A tryptophan on a strand, with aspartates nearby, marked the binding site on the target, a DUF7684 domain-containing protein from Rhodobacterales.

Target sequence: MFKYVHLPEDTPISIPTEMTEFKCLVLIEREISNDYRNEVSAALVAAGCLYAVAWGLDCSMWDDAVDWAFLEHYNYGEQPEDRFVMTTWHDNETLEETVVFAKNCTKYSDVKLENILILDFTQQERCDFIEKLYSSR

Starting minibinder: NKEKFEKILAMLKIAKREWQHGNPEEVKEKLREVIEEVKGDPEIAEIVEKLLEIIDKDDFSDMHKLQKLLLMLMSKKIKEMQ

Backbone model:
Amino acid sequence: MFKYVHLPEDTPISIPTEMTEFKCLVLIEREISNDYRNEVSAALVAAGCLYAVAWGLDCSMWDDAVDWAFLEHYNYGEQPEDRFVMTTWHDNETLEETVVFAKNCTKYSDVKLENILILDFTQQERCDFIEKLYSSR
Amino acid sequence: NKEKFEKILAMLKIAKREWQHGNPEEVKEKLREVIEEVKGDPEIAEIVEKLLEIIDKDDFSDMHKLQKLLLMLMSKKIKEMQ
């Protein structure tokens, strides 16, 4: 499953229940508040995101936010040994290089991670462009 | 001890970044630096065997063990803040 979400504004995200055992590509080309980043990260973890790949403005803070959201979600009980979240940030790479990483380098144990959610924090919608990059590699 | 956890977490995140860039020798070097930082500290010395296992395997196609260590250390830091 390939799902692209254009986020020109800080709207709450809604992740379909059929999006399971998925990876997320987080593309950041506008400023994002700490509160909104934490809200999105919590929603990703709650939906069962297994691998988050961040690129763009302050992308290392997104890597941190997802890690902390995972711990918050599970730190009151037993953490799943085989379902912890993987996180990466790509602060010195092109968008194309990061899309290639998200497709080909996001390995997860015995899970194929064929389902991808793309959160695109930009002013301009670019689904066709991103989909072509992802599918061509 | 909080400051040492912060330093180790920062070093492990640098190692994760070097792995992302395909720099396995830089990953190993950073992990050896972490081992030196935890030497003689019983609260965090338990990760030395896990770090040595990562270095010895020389398998950097998958960094699940490093991410799991990062999450474990972050969890310890949260519990200290509570």

The 82-residue binder set helix 1 against that tryptophan, Trp89, and the target's Asp63, Asp64 and Asp91. Helix 4 covered target Asp67 and a hydrophobic surface including Trp68, Leu71, Phe84 and Met86. All structures and binding effects here were computed, not measured.

## Variant 1: positions 13 and 71

Mutating binder Lys13 to Asn and Leu71 to Tyr gave a design inferior to the start by the score. Asn13, in helix 1, lost the salt bridges to target Asp63 and Asp64. In helix 4, Tyr71 added hydrogen bonds to target Asp67 and the Val85 backbone, apparently too little to compensate.

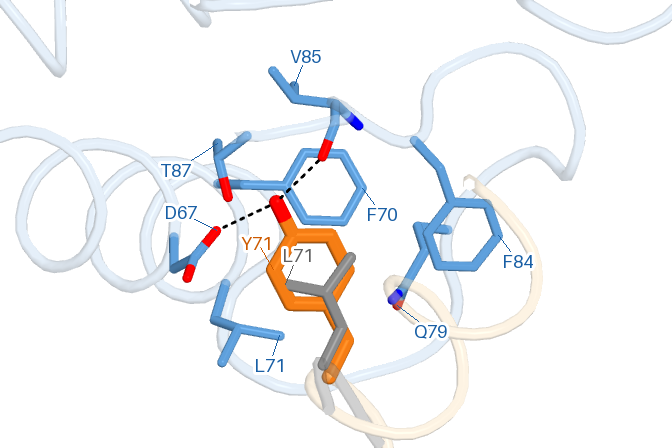
Leu71 to Tyr (old side chain gray, new orange), with target residues including Asp67, Phe84 and Val85 in blue. Only one of the repeated predictions is pictured each time, with dashes for its possible hydrogen bonds; only those that persist from model to model count as bonds in the text.

## Variant 2: positions 71 and 75

Leu71 to Trp with Ser75 to Ile, both in helix 4, was expected to hurt. Trp71 reached target Val85 and Ile75 rested on target Leu71, but binder Gln67 lost its hydrogen bond to the Val85 backbone, perhaps crowded by the large ring.

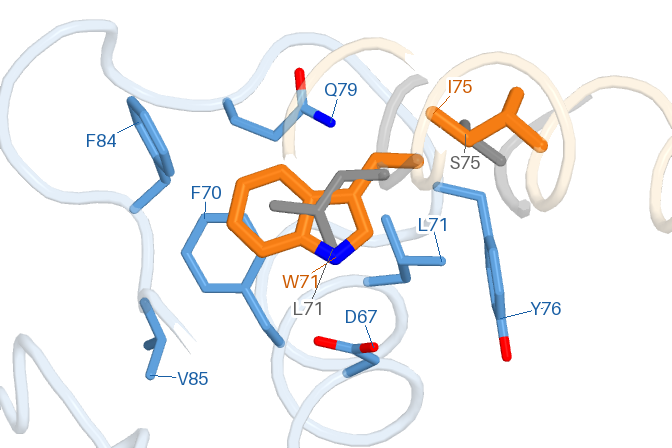
Leu71 to Trp and Ser75 to Ile beside target Asp67, Leu71 and Val85.

## Variant 3: positions 17 and 67

Lys replaced Arg17 and Asn replaced Gln67, and the result was superior to the start by the score. Lys17 kept the salt bridge to target Asp91 and added a hydrogen bond to the Trp89 backbone. The shorter Asn67 let go of target Thr87 and Phe84 but still bonded to Asp67 and the Val85 backbone. Either mutation could have been responsible, and both were carried forward.

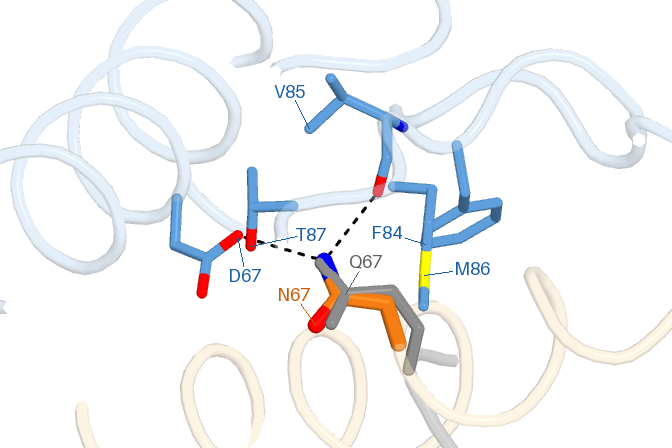
Gln67 to Asn beside target Asp67, Val85 and Met86.

## Variant 4: positions 16 and 74

With Lys16 to Arg and Met74 to Gln, the model found binding far less likely than for the best design so far. Arg16 kept the salt bridges to target Asp63 and Asp67 but left Trp89. Polar Gln74 only grazed target Trp68 and Leu71, so both helices gave up nonpolar contact.

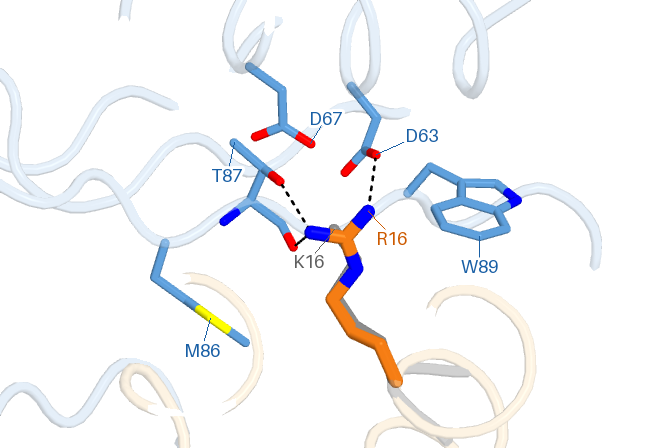
Lys16 to Arg beside target Asp63, Asp67 and Trp89.

## Variant 5: positions 17 and 20

Returning Lys17 to Arg while changing Gln20 to Leu was expected to hurt greatly. Both helix 1 positions lost their hydrogen bonds to the backbone of target Trp89. Leucine's contact with target Thr88 and Trp89 was seemingly a poor exchange.

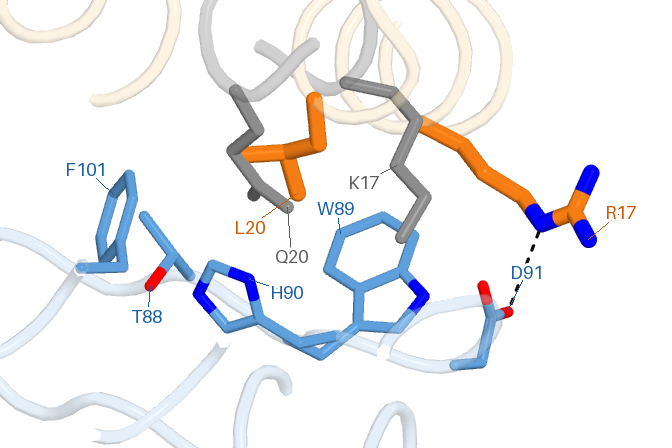
Gln20 to Leu and Lys17 to Arg near target Thr88, Trp89 and Asp91.

## Variant 6: positions 20, 64 and 67

Together, Gln20 to Phe, His64 to Met and Asn67 back to Gln made binding more likely, by the model. Phe20 traded a hydrogen bond for broad contact with target Thr88, Trp89, His90 and Phe101. Met64 gave up hydrogen bonding to target Ser109 but added Phe84 to its contacts with Met86 and Tyr108, and Gln67 regained target Thr87 and Phe84. Fuller hydrophobic coverage may explain the gain, though no mutation was isolated. This became the best design so far.

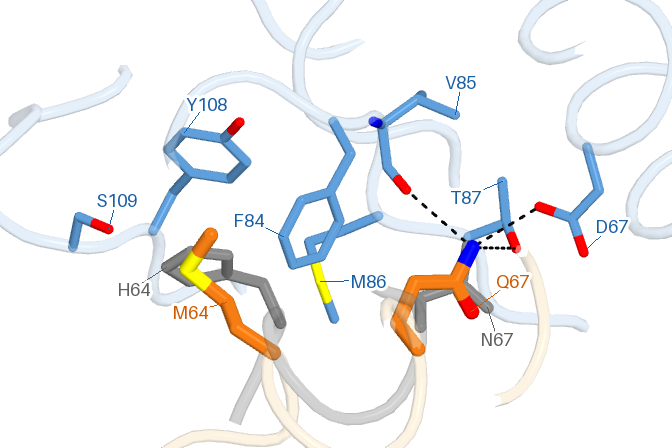
Asn67 to Gln and His64 to Met near target Phe84, Met86 and Tyr108.

## Variant 7: positions 13, 21 and 27

The combination of Lys13 to Asp, His21 to Lys and Val27 to Ala was far inferior by the score. Asp13 put a negative charge beside target Asp63, the binder shifted, and its Lys16 lost its salt bridges. Lys21 did pair with target Glu93, while position 27, in helix 2, stayed off the interface.

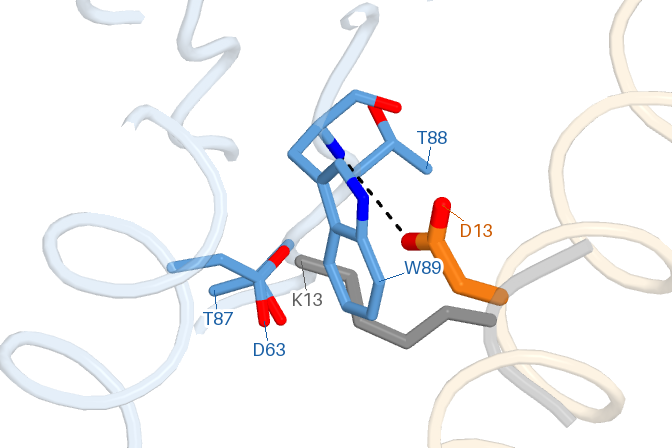
Lys13 to Asp near target Asp63 and Trp89, with the old binder overlaid on the new pose.

## Variant 8: positions 67 and 75

Changing Gln67 to Leu and Ser75 to His made predicted binding much less likely. Leucine could not reproduce the amide's hydrogen bonds to target Asp67, Thr87 and the Val85 backbone. The binder moved, and His75 lay against target Trp68 and Leu71, whereas serine had bonded to the Tyr76 backbone.

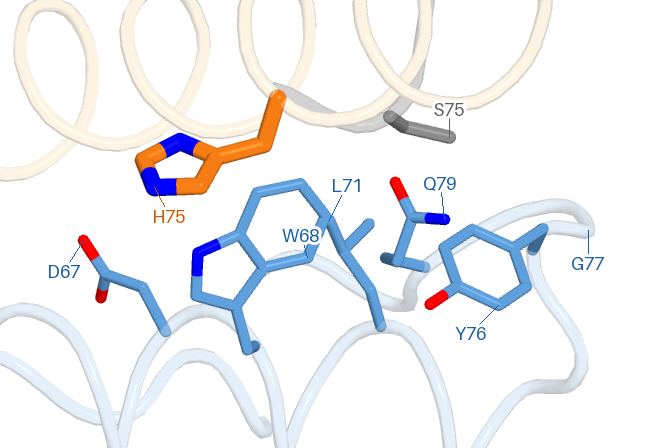
Ser75 to His beside target Trp68, Leu71 and Tyr76.

## Variant 9: positions 20 and 75

Phe20 to Glu plus Ser75 to Gly was inferior by the score. Glu20 hydrogen-bonded to target His90 but lost Trp89 and approached Glu93, which probably repelled it. Gly75 had no hydroxyl to offer the backbone of target Tyr76.

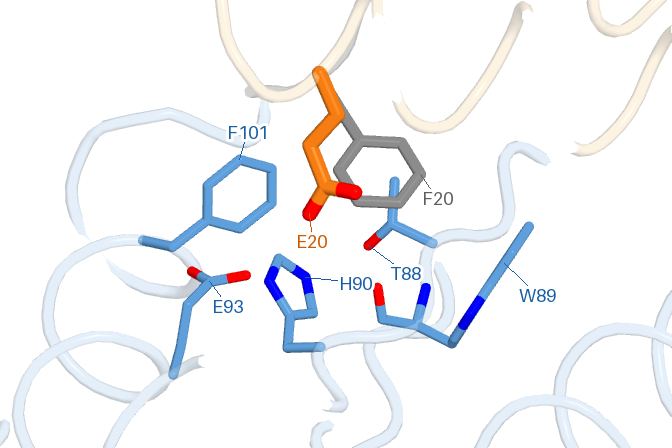
Phe20 to Glu among target His90, Glu93 and Phe101.

## Variant 10: positions 16, 17 and 62

Lys16 to Asn, Lys17 to Ile and the loop mutation Asp62 to Gln were expected to hurt severely. The model could not place this binder reliably, so its contacts were unknown. Removing the lysines that had paired with target Asp63, Asp67 and Asp91 was a plausible cause.

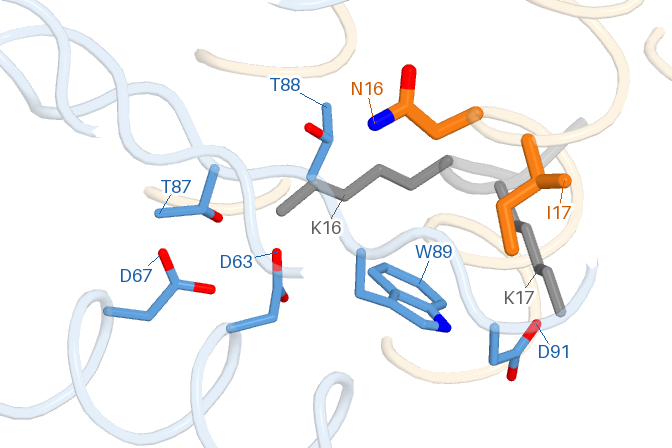
Lys16 to Asn and Lys17 to Ile, overlaid on the earlier pose, near target Asp63, Trp89 and Asp91.

## Variant 11: positions 13 and 67

Mutating Lys13 to Arg and Gln67 to Arg left the design far less likely to bind, by the model. Arg13 held target Asp64 but lost Asp63, and Arg67 formed a salt bridge with target Asp67 but lost Thr87, Phe84 and Met86. Binder Phe20 also slipped off target Trp89 and His90. Shape seemed to matter as well as charge.

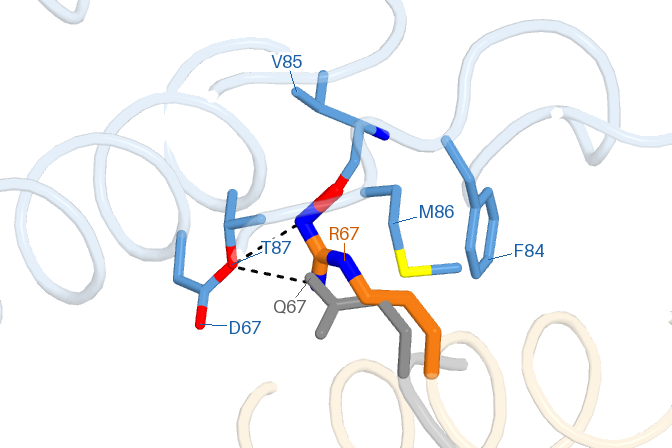
Gln67 to Arg beside target Asp67, Val85 and Thr87.

## Variant 12: positions 13 and 78

The pairing of Lys13 to Asp with Ile78 to Glu scored as markedly inferior. Asp13 faced target Asp63 and Asp64, presumably turning attraction into repulsion. In helix 4, Glu78 scarcely reached target Trp68, where isoleucine had lain against both Trp68 and Tyr76.

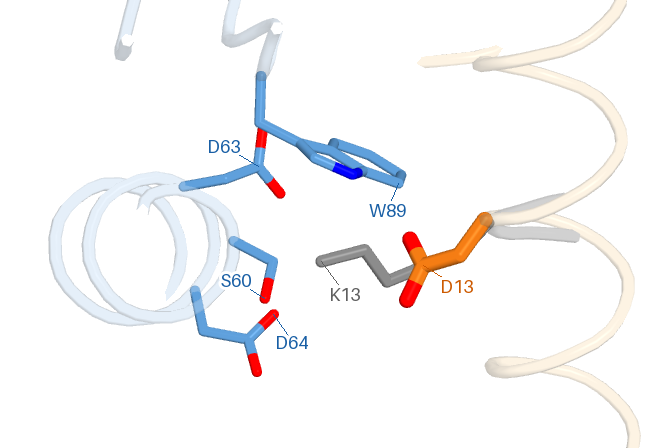
Lys13 to Asp facing target Asp63 and Asp64.

## Variant 13: positions 13, 21 and 75

Lys13 to Asp, now with His21 to Lys and Ser75 to Gly, was again expected to hurt badly. Asp13 met the same target aspartates, and the binder changed position. Lys21 found no stable partner, and Gly75 lost the hydrogen bond to target Tyr76.

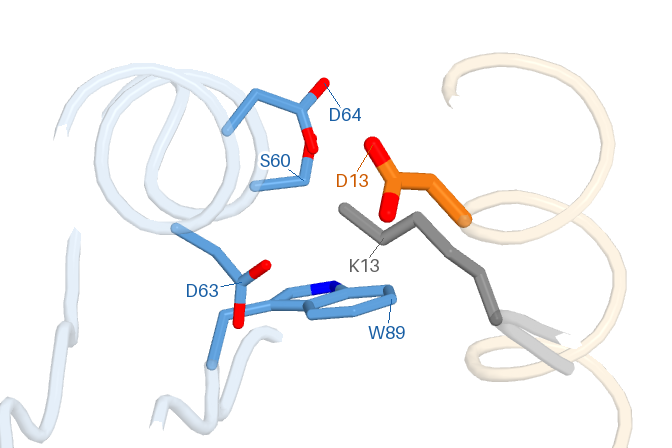
Lys13 to Asp near target Asp63, Asp64 and Trp89.

## Variant 14: positions 20, 62 and 67

After Phe20 to Val, Asp62 to Ser and Gln67 to Met, modelled binding was far less likely. The small Val20 missed target Trp89 and His90, and Ser62 left target Lys107. Met67 made no lasting contact and the binder shifted, much as in the variant with leucine there.

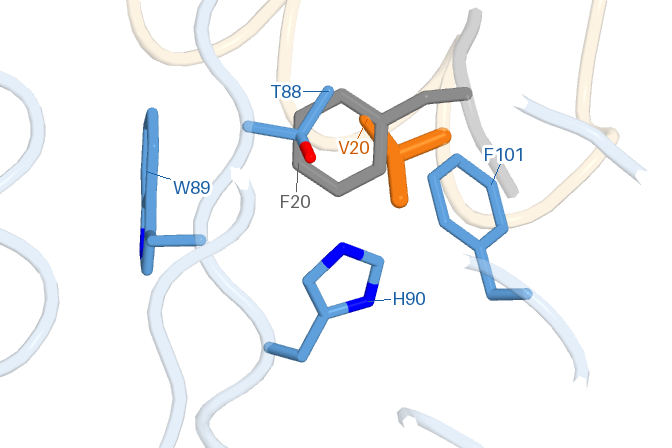
Phe20 to Val beside target Thr88, Trp89, His90 and Phe101.

## Variant 15: positions 63, 64 and 74

Met63 to Phe, Met64 to Tyr and Met74 to Val produced a greatly inferior design by the score. In the displaced binder, loop residue 63 lost target Met86, Tyr64 lost target Phe84 and Ser109, and Val74 came away from the target altogether. Flexible methionines may have fitted these surfaces better than rings or a short branch.

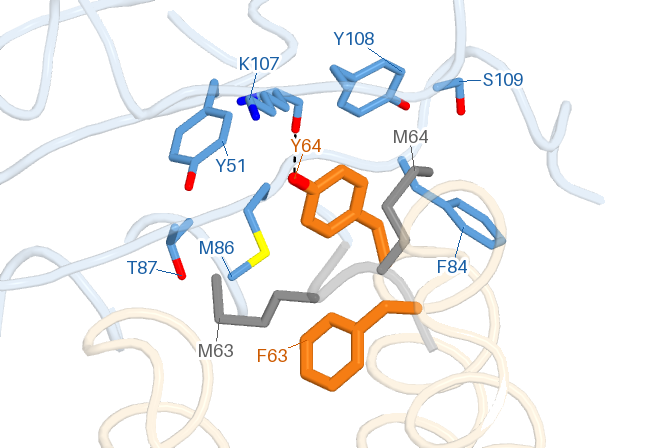
Met64 to Tyr and Met63 to Phe near target Phe84, Met86 and Tyr108.

## Variant 16: positions 61, 71 and 72

Ser61 to Arg, Leu71 to Phe and Met72 to His were expected to hurt substantially. Phe71 touched the same target residues as leucine had: Asp67, Phe70, Leu71 and Phe84. The other two positions made little or no contact before or after, so the contacts did not explain the drop.

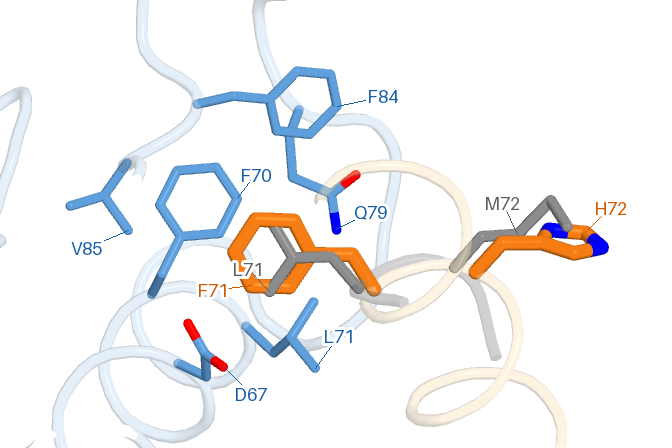
Leu71 to Phe and Met72 to His, with target Phe70, Leu71 and Phe84.

## Variant 17: positions 35 and 78

Changing Ile35 to Arg and Ile78 to Gln gave a superior design by the score. Position 35, in helix 2, remained off the interface, while Gln78 kept target Tyr76 and lost Trp68. The contacts offered no clear reason for the gain. Both mutations joined the best design so far.

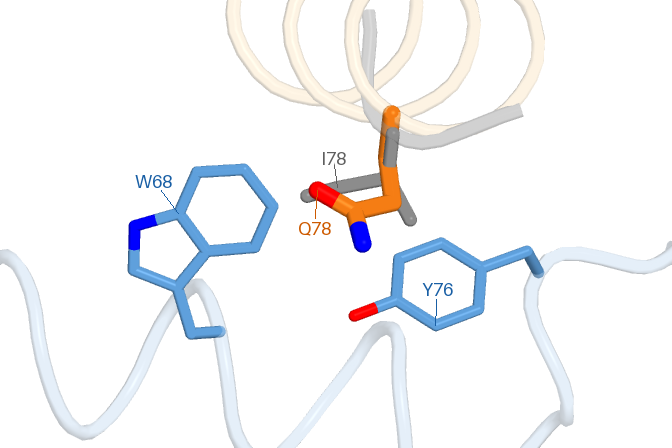
Ile78 to Gln beside target Trp68 and Tyr76.

## Variant 18: positions 63 and 67

With Met63 to Val and Gln67 to Met, the design was much less likely to bind, by the model, and had no dependable placement. Met63 had touched target Met86, and Gln67 had bonded to target Asp67, Val85 and Thr87. Losing the amide was again a likely contributor.

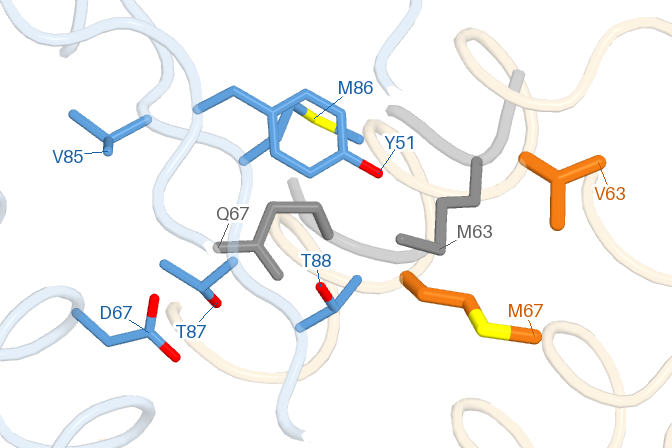
Gln67 to Met and Met63 to Val, with target Asp67, Met86 and Thr87.

## Variant 19: positions 20, 63 and 68

Phe20 to Leu, Met63 to Phe and Lys68 to Phe were together expected to hurt. Leu20 fell short of target His90 and Phe101, and Phe63 left target Met86. Phe68 exchanged a salt bridge with target Glu81 for hydrophobic contact around Phe70 and Leu71, while the binder shifted and its Gln67 lost target Val85 and Met86.

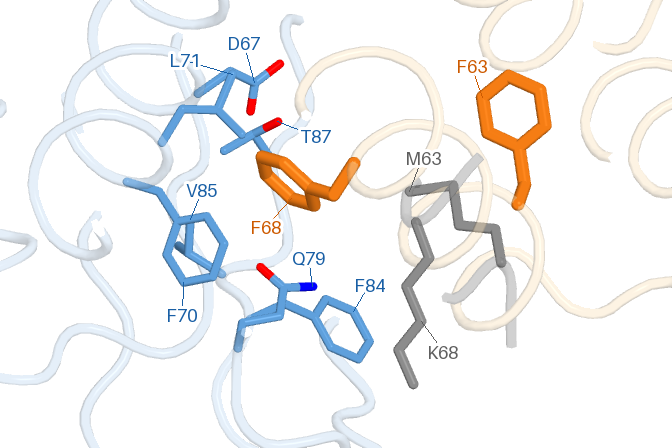
Lys68 to Phe and Met63 to Phe, with target Phe70, Leu71 and Phe84.

## What the target wants

Variant 17 was the best overall, far superior to the start by the score and with a confidently predicted interface. It carried Arg17 to Lys, Gln20 to Phe, Ile35 to Arg, His64 to Met and Ile78 to Gln.

Final sequence: NKEKFEKILAMLKIAKKEWFHGNPEEVKEKLREVREEVKGDPEIAEIVEKLLEIIDKDDFSDMMKLQKLLLMLMSKKQKEMQ

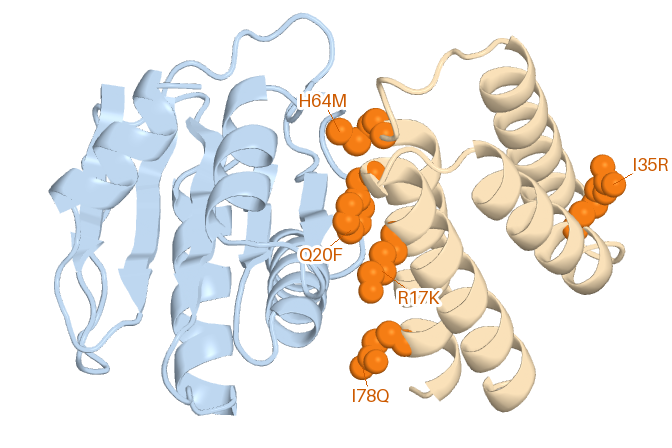
The final complex, with the target pale blue, the binder pale orange and side chains changed from the start as orange spheres.

On binder helix 1, the predictions favored lysines at 13, 16 and 17, which lay against target Trp89 and paired with the surrounding aspartates, and a phenylalanine at 20 that spanned target Thr88, Trp89, His90 and Phe101. On helix 4, they favored an amide at 67, Gln or Asn, to hydrogen-bond with target Asp67 and the Val85 backbone. Around it, binder Met63, Met64, Leu71 and Met74 covered the hydrophobic surface, and Lys68 paired with target Glu81.

The predictions disfavored acids at binder positions 13 and 20, arginine at 13, 16 or 67, nonpolar residues at 67, and aromatic rings at 63, 64, 68 or 71. Because every variant combined mutations, each of these preferences remains an inference.